Client: Which surface of the target does this binder cover? The target is a polyketide cyclase from Actinomycetes, and the binder is an 83-residue minibinder.

Target sequence: MWTFEHSVETPAEPAAIWRLYTDVSRWPTWNNAVEQVRLNGPFTAGATGELTPTGQEPLPLRIADATENTGYVSETEIADTVTLRLVNTLTALPNGRTRITHRAELVGPAADHFGHSFGPALTAGIPRSVETLAALAERED

Starting binder: SEEFDRFLEKVDEAVREIRRRGRMSEEDERALRDELRRLVREMREARSPEEKERLRFAIIDALFRVVMNRPGFKEVINILFRR

This is the structural model for those sequences.
């Protein structure tokens, strides 16, 4: 299974970051790999919708898990045989700081080959996007 | 081999899908075809299973680079990884 993760620490509280996760219309402001997100309901476990990667057609999106102020898991169907799982977590730290961890996992029958071929390119933007997310949360906290 | 021939059929199908969607100029299409022709020749001439596998990977990579940030990449992935 191809995986990648990146963490940053921020003075922003988990709730500030959580508000940015749940407002899916704002995902493109901190994630330049995403052009648009729509959900068919509230940001909760089981919610479905579409994620449009920059320059691509819309892909099926599902929120597999969501725990307020703690994190979420999303699944984006890249193809019939490859799903991108994002495991994004918030850990409250001493002195009021928060650790944001974004983890990408590729799953499915073709995931090993796809990950070998494109895992690095697909995940290269995650460090910058987590940093941008943290900065945005700090401004709006 | 039968697996090699099946793989080449998938490559041909993927190229046709990219062309059908009208996303490449004739110049870019020719460049892709030339690159694929070179890689397929090298794969056919390779003597070890390890080198054949590396070249299979390179061929898939060349196709992904064309579609990665363009509409239609899901269809190309589905073609290449169909059993």

Consultant: It covers a target helix bearing Phe114 and Phe118, plus neighboring stretches around Gln56 and Asp80. The binder mainly uses its third and fourth helices and the loop between them. Every structure and binding outcome here is computed, and none is measured.

Client: What happens with glutamine in place of Arg70? This binder loop residue makes a backbone hydrogen bond to target Gln56.

Consultant: Predicted binding is essentially unchanged, so the starting design stays. Glutamine keeps the bond, presumably because a backbone interaction needs no particular side chain.

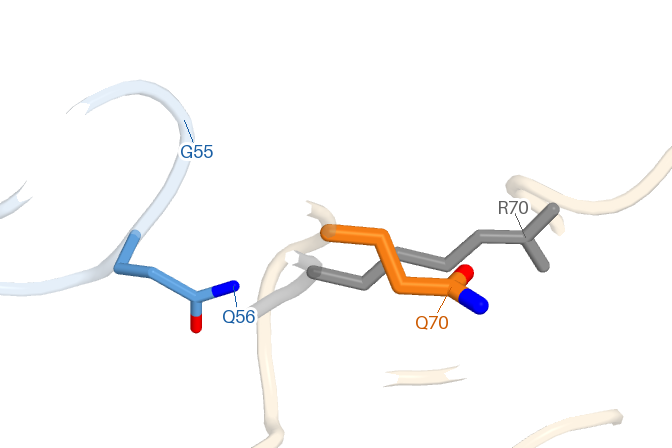
Glutamine in place of binder Arg70 near target Gly55 and Gln56, with the old side chain gray, the new one orange and target residues blue. Here and below, any dashes link polar atoms that lie close in one sampled model; only those that persist from model to model count as bonds in the text.

Client: Suppose that glutamine comes with leucine in place of Phe57 and tyrosine in place of Pro71. Phe57, in helix three, lies against target His113 and His116, while the loop proline meets target Glu57.

Consultant: This variant is a poorer predicted binder and is dropped. It has no reliable bound arrangement, so contacts cannot say which mutation is responsible.

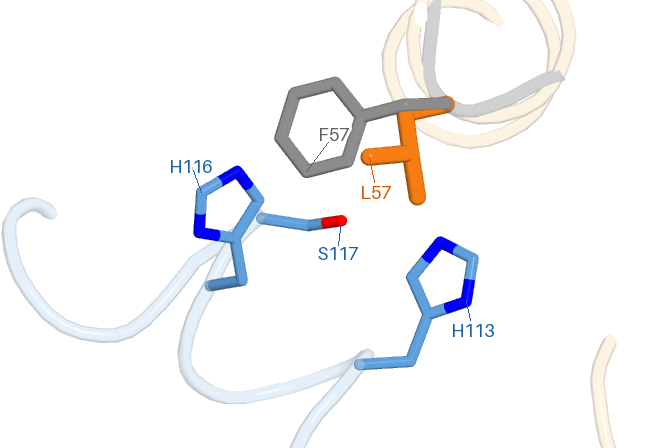
Leucine in place of binder Phe57, overlaid on the earlier pose, near target His113, His116 and Ser117.

Client: And lysine in place of Ile60, which only grazes target Ser117 from helix three?

Consultant: Predicted binding is improved, making this the best design so far. Lys60 hydrogen-bonds to target His113, and binder Phe81 gains contact with target Phe114 and Phe118, although binder Phe57 leaves both histidines. A long polar side chain may suit this polar patch, or the gain may come from the repacking nearby.

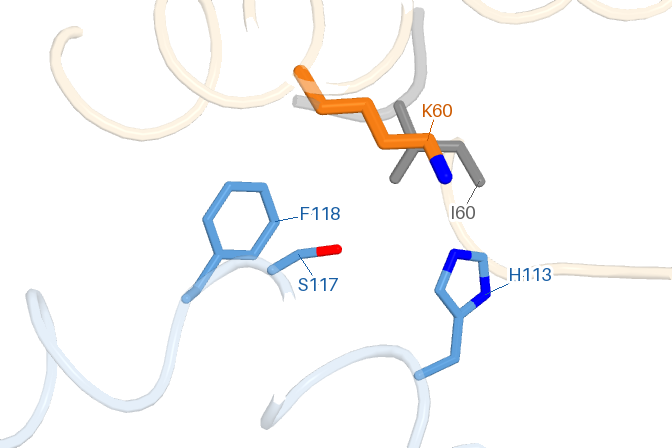
Lysine in place of binder Ile60, with target His113, Ser117 and Phe118.

Client: What about tyrosine in place of Phe81? That helix-four ring rests on target His113, Phe114 and Phe118.

Consultant: The mutation is predicted to be severely damaging and is set aside. Tyrosine lies against target Thr81, Pro109, Ala110 and His113, hydrogen-bonding to the histidine. In this setting, the new bond apparently fails to make up for leaving the two phenylalanines.

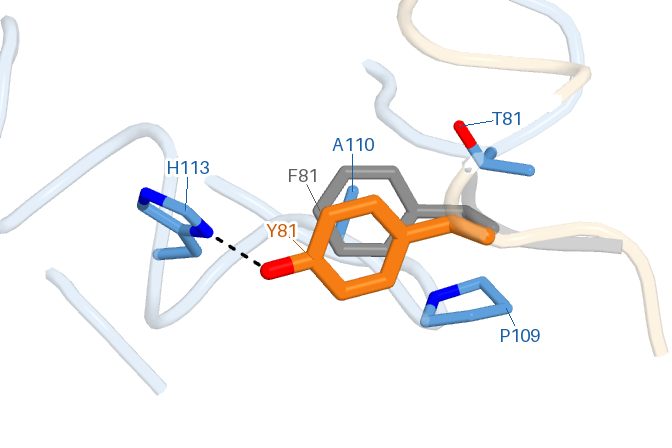
Tyrosine in place of binder Phe81, with the old binder overlaid on the new pose, near target Thr81, Pro109, Ala110 and His113.

Client: How does threonine in place of Phe57 fare, now that this ring leans on target Ser117?

Consultant: Predicted binding is reduced, so phenylalanine stays. Threonine touches target His113, and binder Lys74 gains a salt bridge to target Glu77, neither of which explains the loss. Threonine's weak preference for helices may contribute.

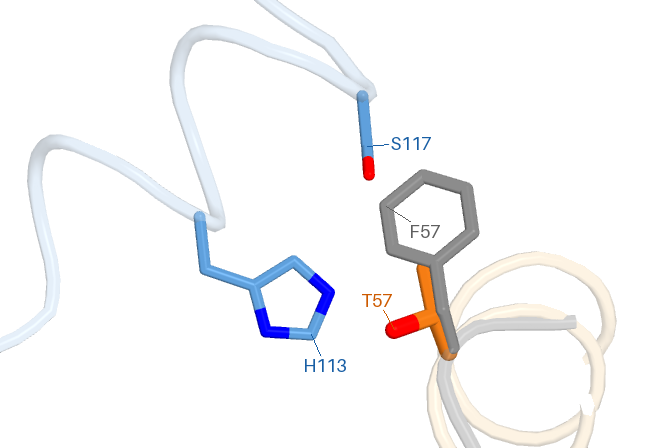
Threonine in place of binder Phe57, with the old binder overlaid on the new pose, near target His113 and Ser117.

Client: Binder Asn78, in helix four, touches target Ala79 and hydrogen-bonds to both the backbone and side chain of target Asp80. What does methionine in its place do?

Consultant: It is computed to be strongly unfavorable and is discarded. No dependable pose emerges. Methionine cannot reproduce the amide's hydrogen bonds, which probably help anchor this helix.

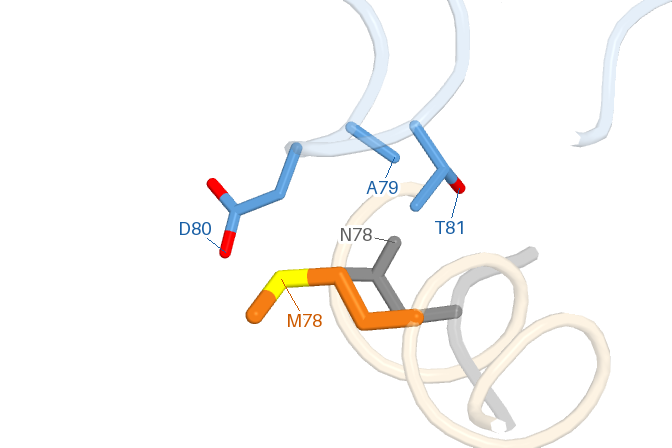
Methionine in place of binder Asn78, beside target Ala79, Asp80 and Thr81.

Client: And lysine in place of Phe73, a helix-four residue resting against target Gln56?

Consultant: That makes a much poorer predicted binder, so Phe73 remains. The binder's placement becomes uncertain. A likely cost is putting a charge near the hydrophobic middle of the interface.

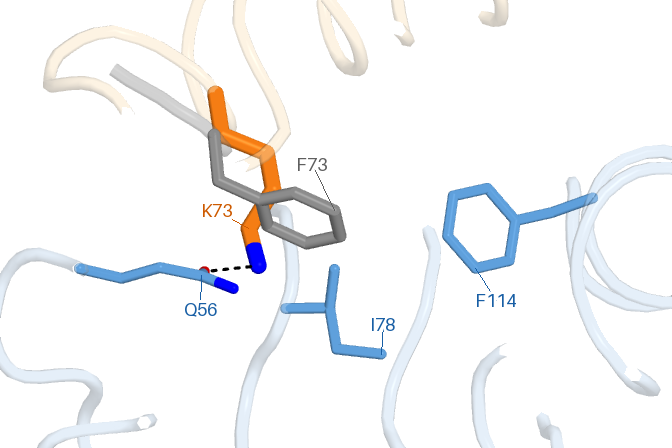
Lysine in place of binder Phe73, with target Gln56, Ile78 and Phe114.

Client: Consider arginine in place of Lys60, leucine in place of Met68 and tryptophan in place of Phe81. On the target, the lysine bonds to His113, the loop methionine touches Ala121 and makes a backbone hydrogen bond to Gln56, and the phenylalanine meets His113, Phe114 and Phe118.

Consultant: Predicted binding is sharply reduced, and none is kept. Arg60 touches target His113 and Leu68 touches target Phe118, both without the earlier hydrogen bonds. Tryptophan leaves the target phenylalanines and bonds to the backbone of target Pro109. That shift resembles tyrosine's, but the blame cannot be assigned to one mutation.

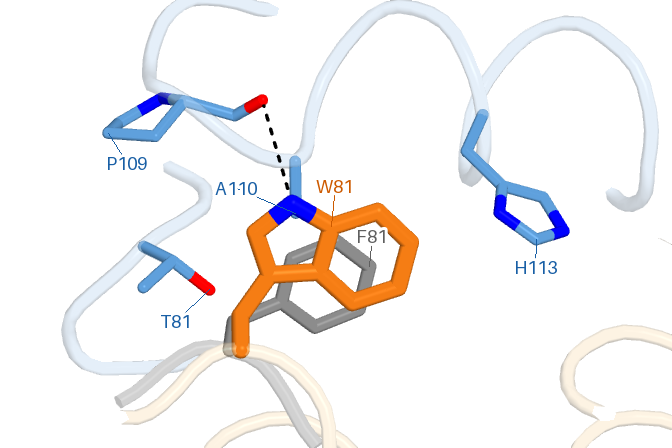
Tryptophan in place of binder Phe81, with the old binder overlaid on the new pose, near target Thr81, Pro109, Ala110 and His113.

Client: What of leucine in place of Phe64, which sits in helix three against target Phe114, Phe118 and Ala121?

Consultant: It is predicted to be advantageous and joins Lys60 in the best design so far. Leucine still touches both phenylalanines, while binder Met68 and Phe73 gain contact with target Phe118 and binder Phe81 loses it. A smaller hydrophobic residue may let its neighbors settle around that ring.

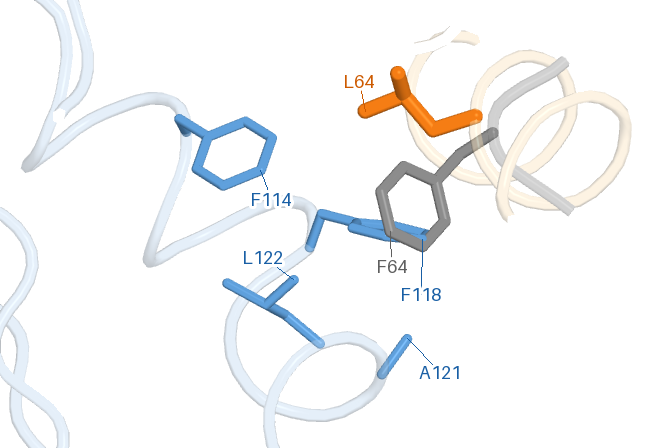
Leucine in place of binder Phe64, among target Phe114, Phe118, Ala121 and Leu122.

Client: How about methionine in place of Ile77, which contacts target Ala79 and Phe114 from helix four?

Consultant: The variant is a poorer predicted binder and is not adopted. Methionine keeps those contacts and reaches target Val82, but binder Leu64 loses target Phe114, and binder Met68 and Phe73 lose interactions with target Gln56. Here the extra reach seems to unsettle neighboring contacts.

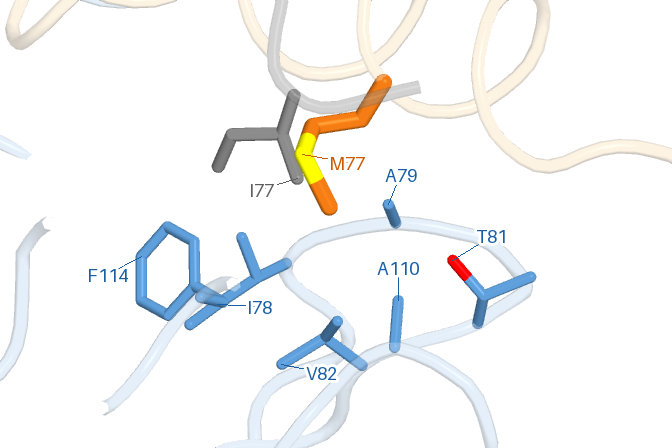
Methionine in place of binder Ile77, near target Ala79, Val82 and Phe114.

Client: Take threonine in place of Val67, leucine in place of Pro71 and leucine in place of Phe81. Val67, in helix three, and Pro71 merely brush the target loop around Gln56, whereas Phe81 lies on target His113, Phe114 and Ser117.

Consultant: Together they are computed to be highly unfavorable and are dropped. Without a trustworthy pose, the contacts offer no explanation, and the individual effects cannot be separated.

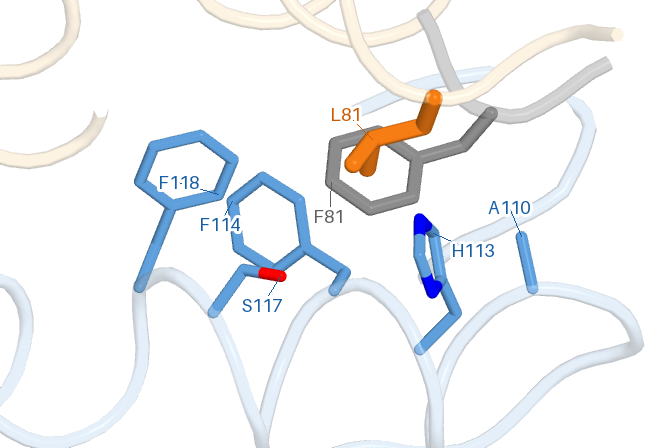
Leucine in place of binder Phe81, near target His113, Phe114 and Ser117.

Client: What about phenylalanine in place of Asn69, methionine in place of Ile77 and tyrosine in place of Phe81? The loop asparagine skims target Thr54 through Gln56, Ile77 meets target Ala79 and Phe114, and Phe81 sits as just described.

Consultant: Predicted binding is improved, and all three enter the best design so far. Phe69 reaches target Ala121 and Leu122, Met77 keeps isoleucine's partners, and Tyr81 meets target Thr81 and Ala110. Binder Asp61 also gains a hydrogen bond to target Ser117.

Methionine and tyrosine are each unfavorable alone in earlier designs, so context matters. A new hydrophobic foothold for the loop may allow a fit that accommodates them, though no variant tests adding Phe69 alone.

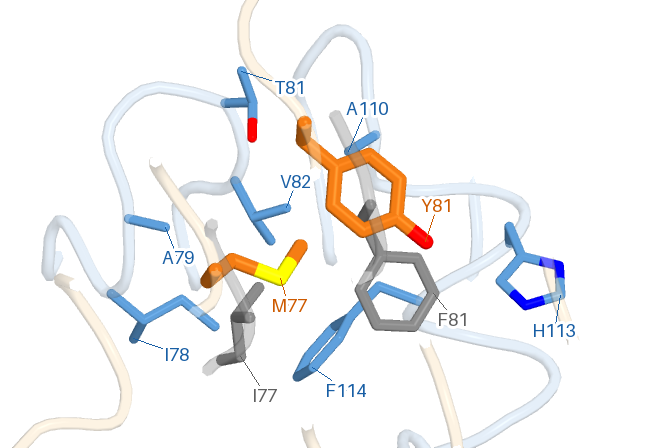
Methionine and tyrosine in place of binder Ile77 and Phe81, near target Ala79, Thr81, Ala110 and Phe114.

Client: And isoleucine in place of Lys60, serine in place of Arg65 and leucine in place of Met68? Lys60 now has no consistent target partner, Arg65 in helix three touches target Phe118, and Met68 spans target Phe114, Phe118 and Leu122.

Consultant: They are predicted to be tolerated, with no gain to carry forward. Ile60 also lacks a partner, Ser65 hardly reaches target Phe118, and Leu68 retains only that ring. Lysine's earlier benefit appears to have faded in this arrangement.

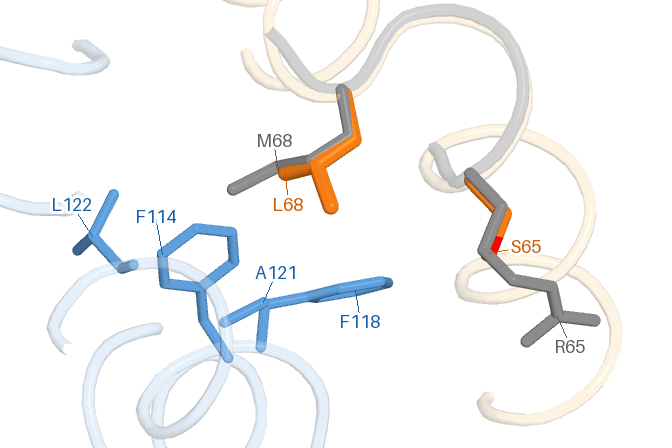
Leucine and serine in place of binder Met68 and Arg65, near target Phe114, Phe118 and Leu122.

Client: Suppose we have glutamate in place of Arg70, tyrosine in place of Phe73 and glutamine in place of Lys74. On the target, the arginine brushes Gly55 and Gln56, the phenylalanine meets Phe114, and the helix-four lysine lies along Ile78 and Ala79 while forming a salt bridge with Glu77.

Consultant: Predicted binding is greatly reduced, and the variant is rejected. It has no well-defined pose. Removing positive charges and adding a negative one plausibly suits this acidic surface poorly, though tyrosine's hydroxyl could also contribute.

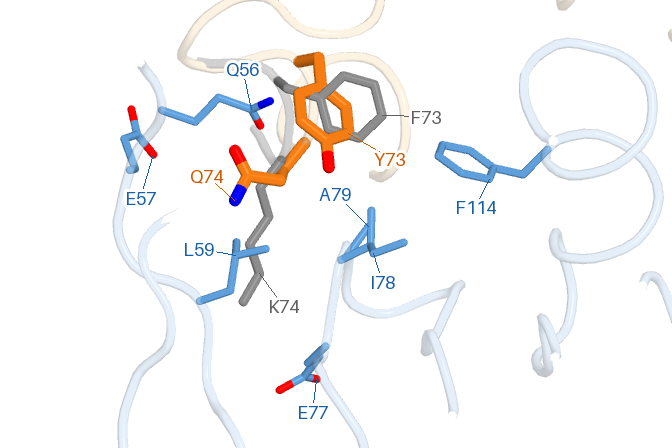
Glutamine and tyrosine in place of binder Lys74 and Phe73, near target Glu57, Glu77 and Phe114.

Client: What follows from histidine in place of Asp61, glutamine in place of Phe69 and phenylalanine in place of Met77? Asp61, in helix three, hydrogen-bonds to target His113 and Ser117. Phe69 covers target Ala121 and Leu122, and Met77 covers target Ala79 and Phe114.

Consultant: This is a far poorer predicted binder, and it is left behind. His61 touches target Phe118 without those hydrogen bonds, and Gln69 makes no lasting contact. Phe77 adds target Val82 and Ala110. The losses may outweigh that extra packing, but no single cause is isolated.

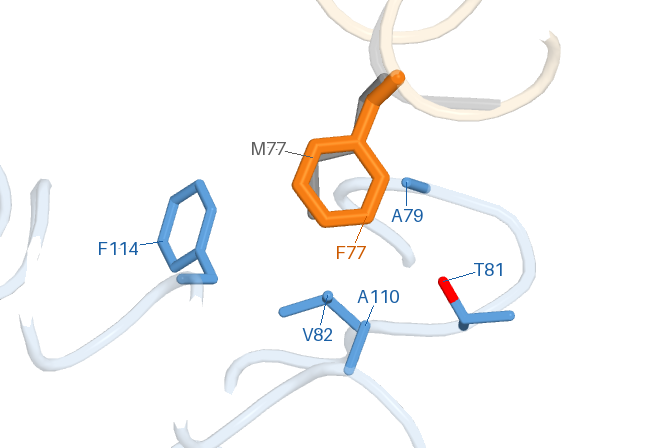
Phenylalanine in place of binder Met77, among target Ala79, Val82, Ala110 and Phe114.

Client: How does leucine in place of Phe73 do, given that the ring contacts target Phe114?

Consultant: Predicted binding is about the same, so phenylalanine stays. Leucine only grazes target Gln56 and Ile78, while binder Tyr81 gains a hydrogen bond to target His113. Alongside the lysine variant, this suggests that nonpolar character matters more than a ring, although the surrounding designs differ.

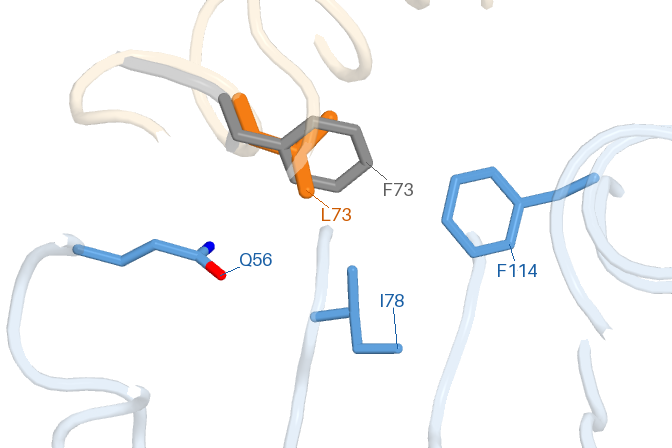
Leucine in place of binder Phe73, with target Gln56, Ile78 and Phe114.

Client: And methionine in place of Arg21, which forms a salt bridge from helix one to target Glu57?

Consultant: The mutation is computed to be neutral and is not taken up. Methionine has no persistent target contact. The bridge probably contributes little, as is common for ion pairs exposed to water.

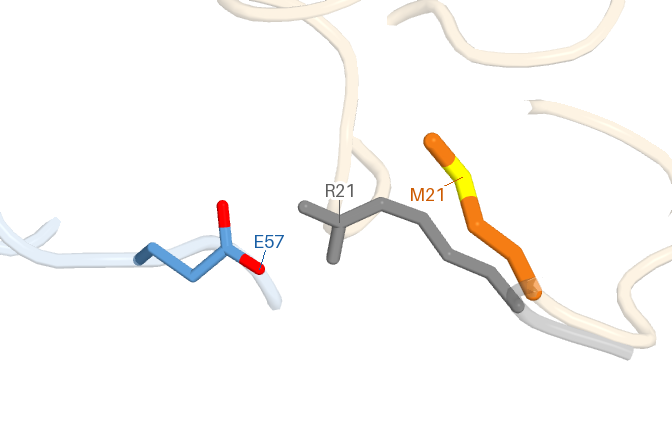
Methionine in place of binder Arg21, near target Glu57.

Client: What about glutamine in place of Tyr81, which rests on target Thr81 and Ala110?

Consultant: It is predicted to be tolerated without improving matters, so tyrosine remains. Glutamine touches the same residues, suggesting that this position needs no aromatic ring in the present arrangement.

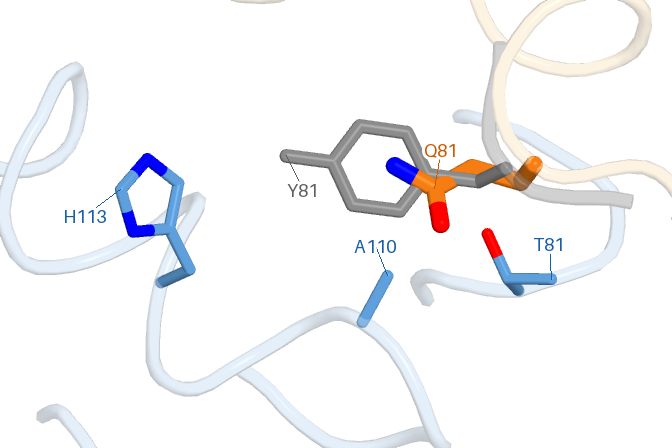
Glutamine in place of binder Tyr81, near target Thr81, Ala110 and His113.

Client: Which design is best overall?

Consultant: The one carrying Lys60, Leu64, Phe69, Met77 and Tyr81. It is a far better predicted binder than the start, with a confidently modelled interface.

Final binder: SEEFDRFLEKVDEAVREIRRRGRMSEEDERALRDELRRLVREMREARSPEEKERLRFAIKDALLRVVMFRPGFKEVMNILYRR

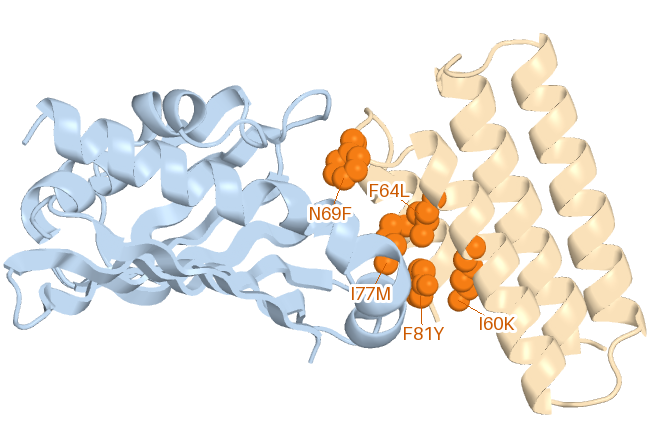
The final complex, with the target pale blue, the binder pale orange and side chains that differ from the start as orange spheres.

Client: So what does this target want from a binder?

Consultant: The predictions favor hydrophobic coverage of the target helix. Binder Leu64, preferred over phenylalanine, meets target Phe118, and binder Met68, Phe73 and Met77 gather around target Phe114. Binder Phe69 extends that coverage to target Ala121 and Leu122, though its support comes only from combined mutations.

Around this core they favor polar partners, most clearly binder Asn78 for target Asp80. More tentatively, they favor binder Asp61 for target His113 and Ser117, and binder Lys74 for target Glu77. Binder positions 21, 60, 65 and 81 allow some variation in the final design.

They argue against lysine at binder position 73, threonine at 57 and losing the amide at 78. At binder positions 77 and 81, the preferred side chain depends on the rest of the interface, so those choices are best judged in combination.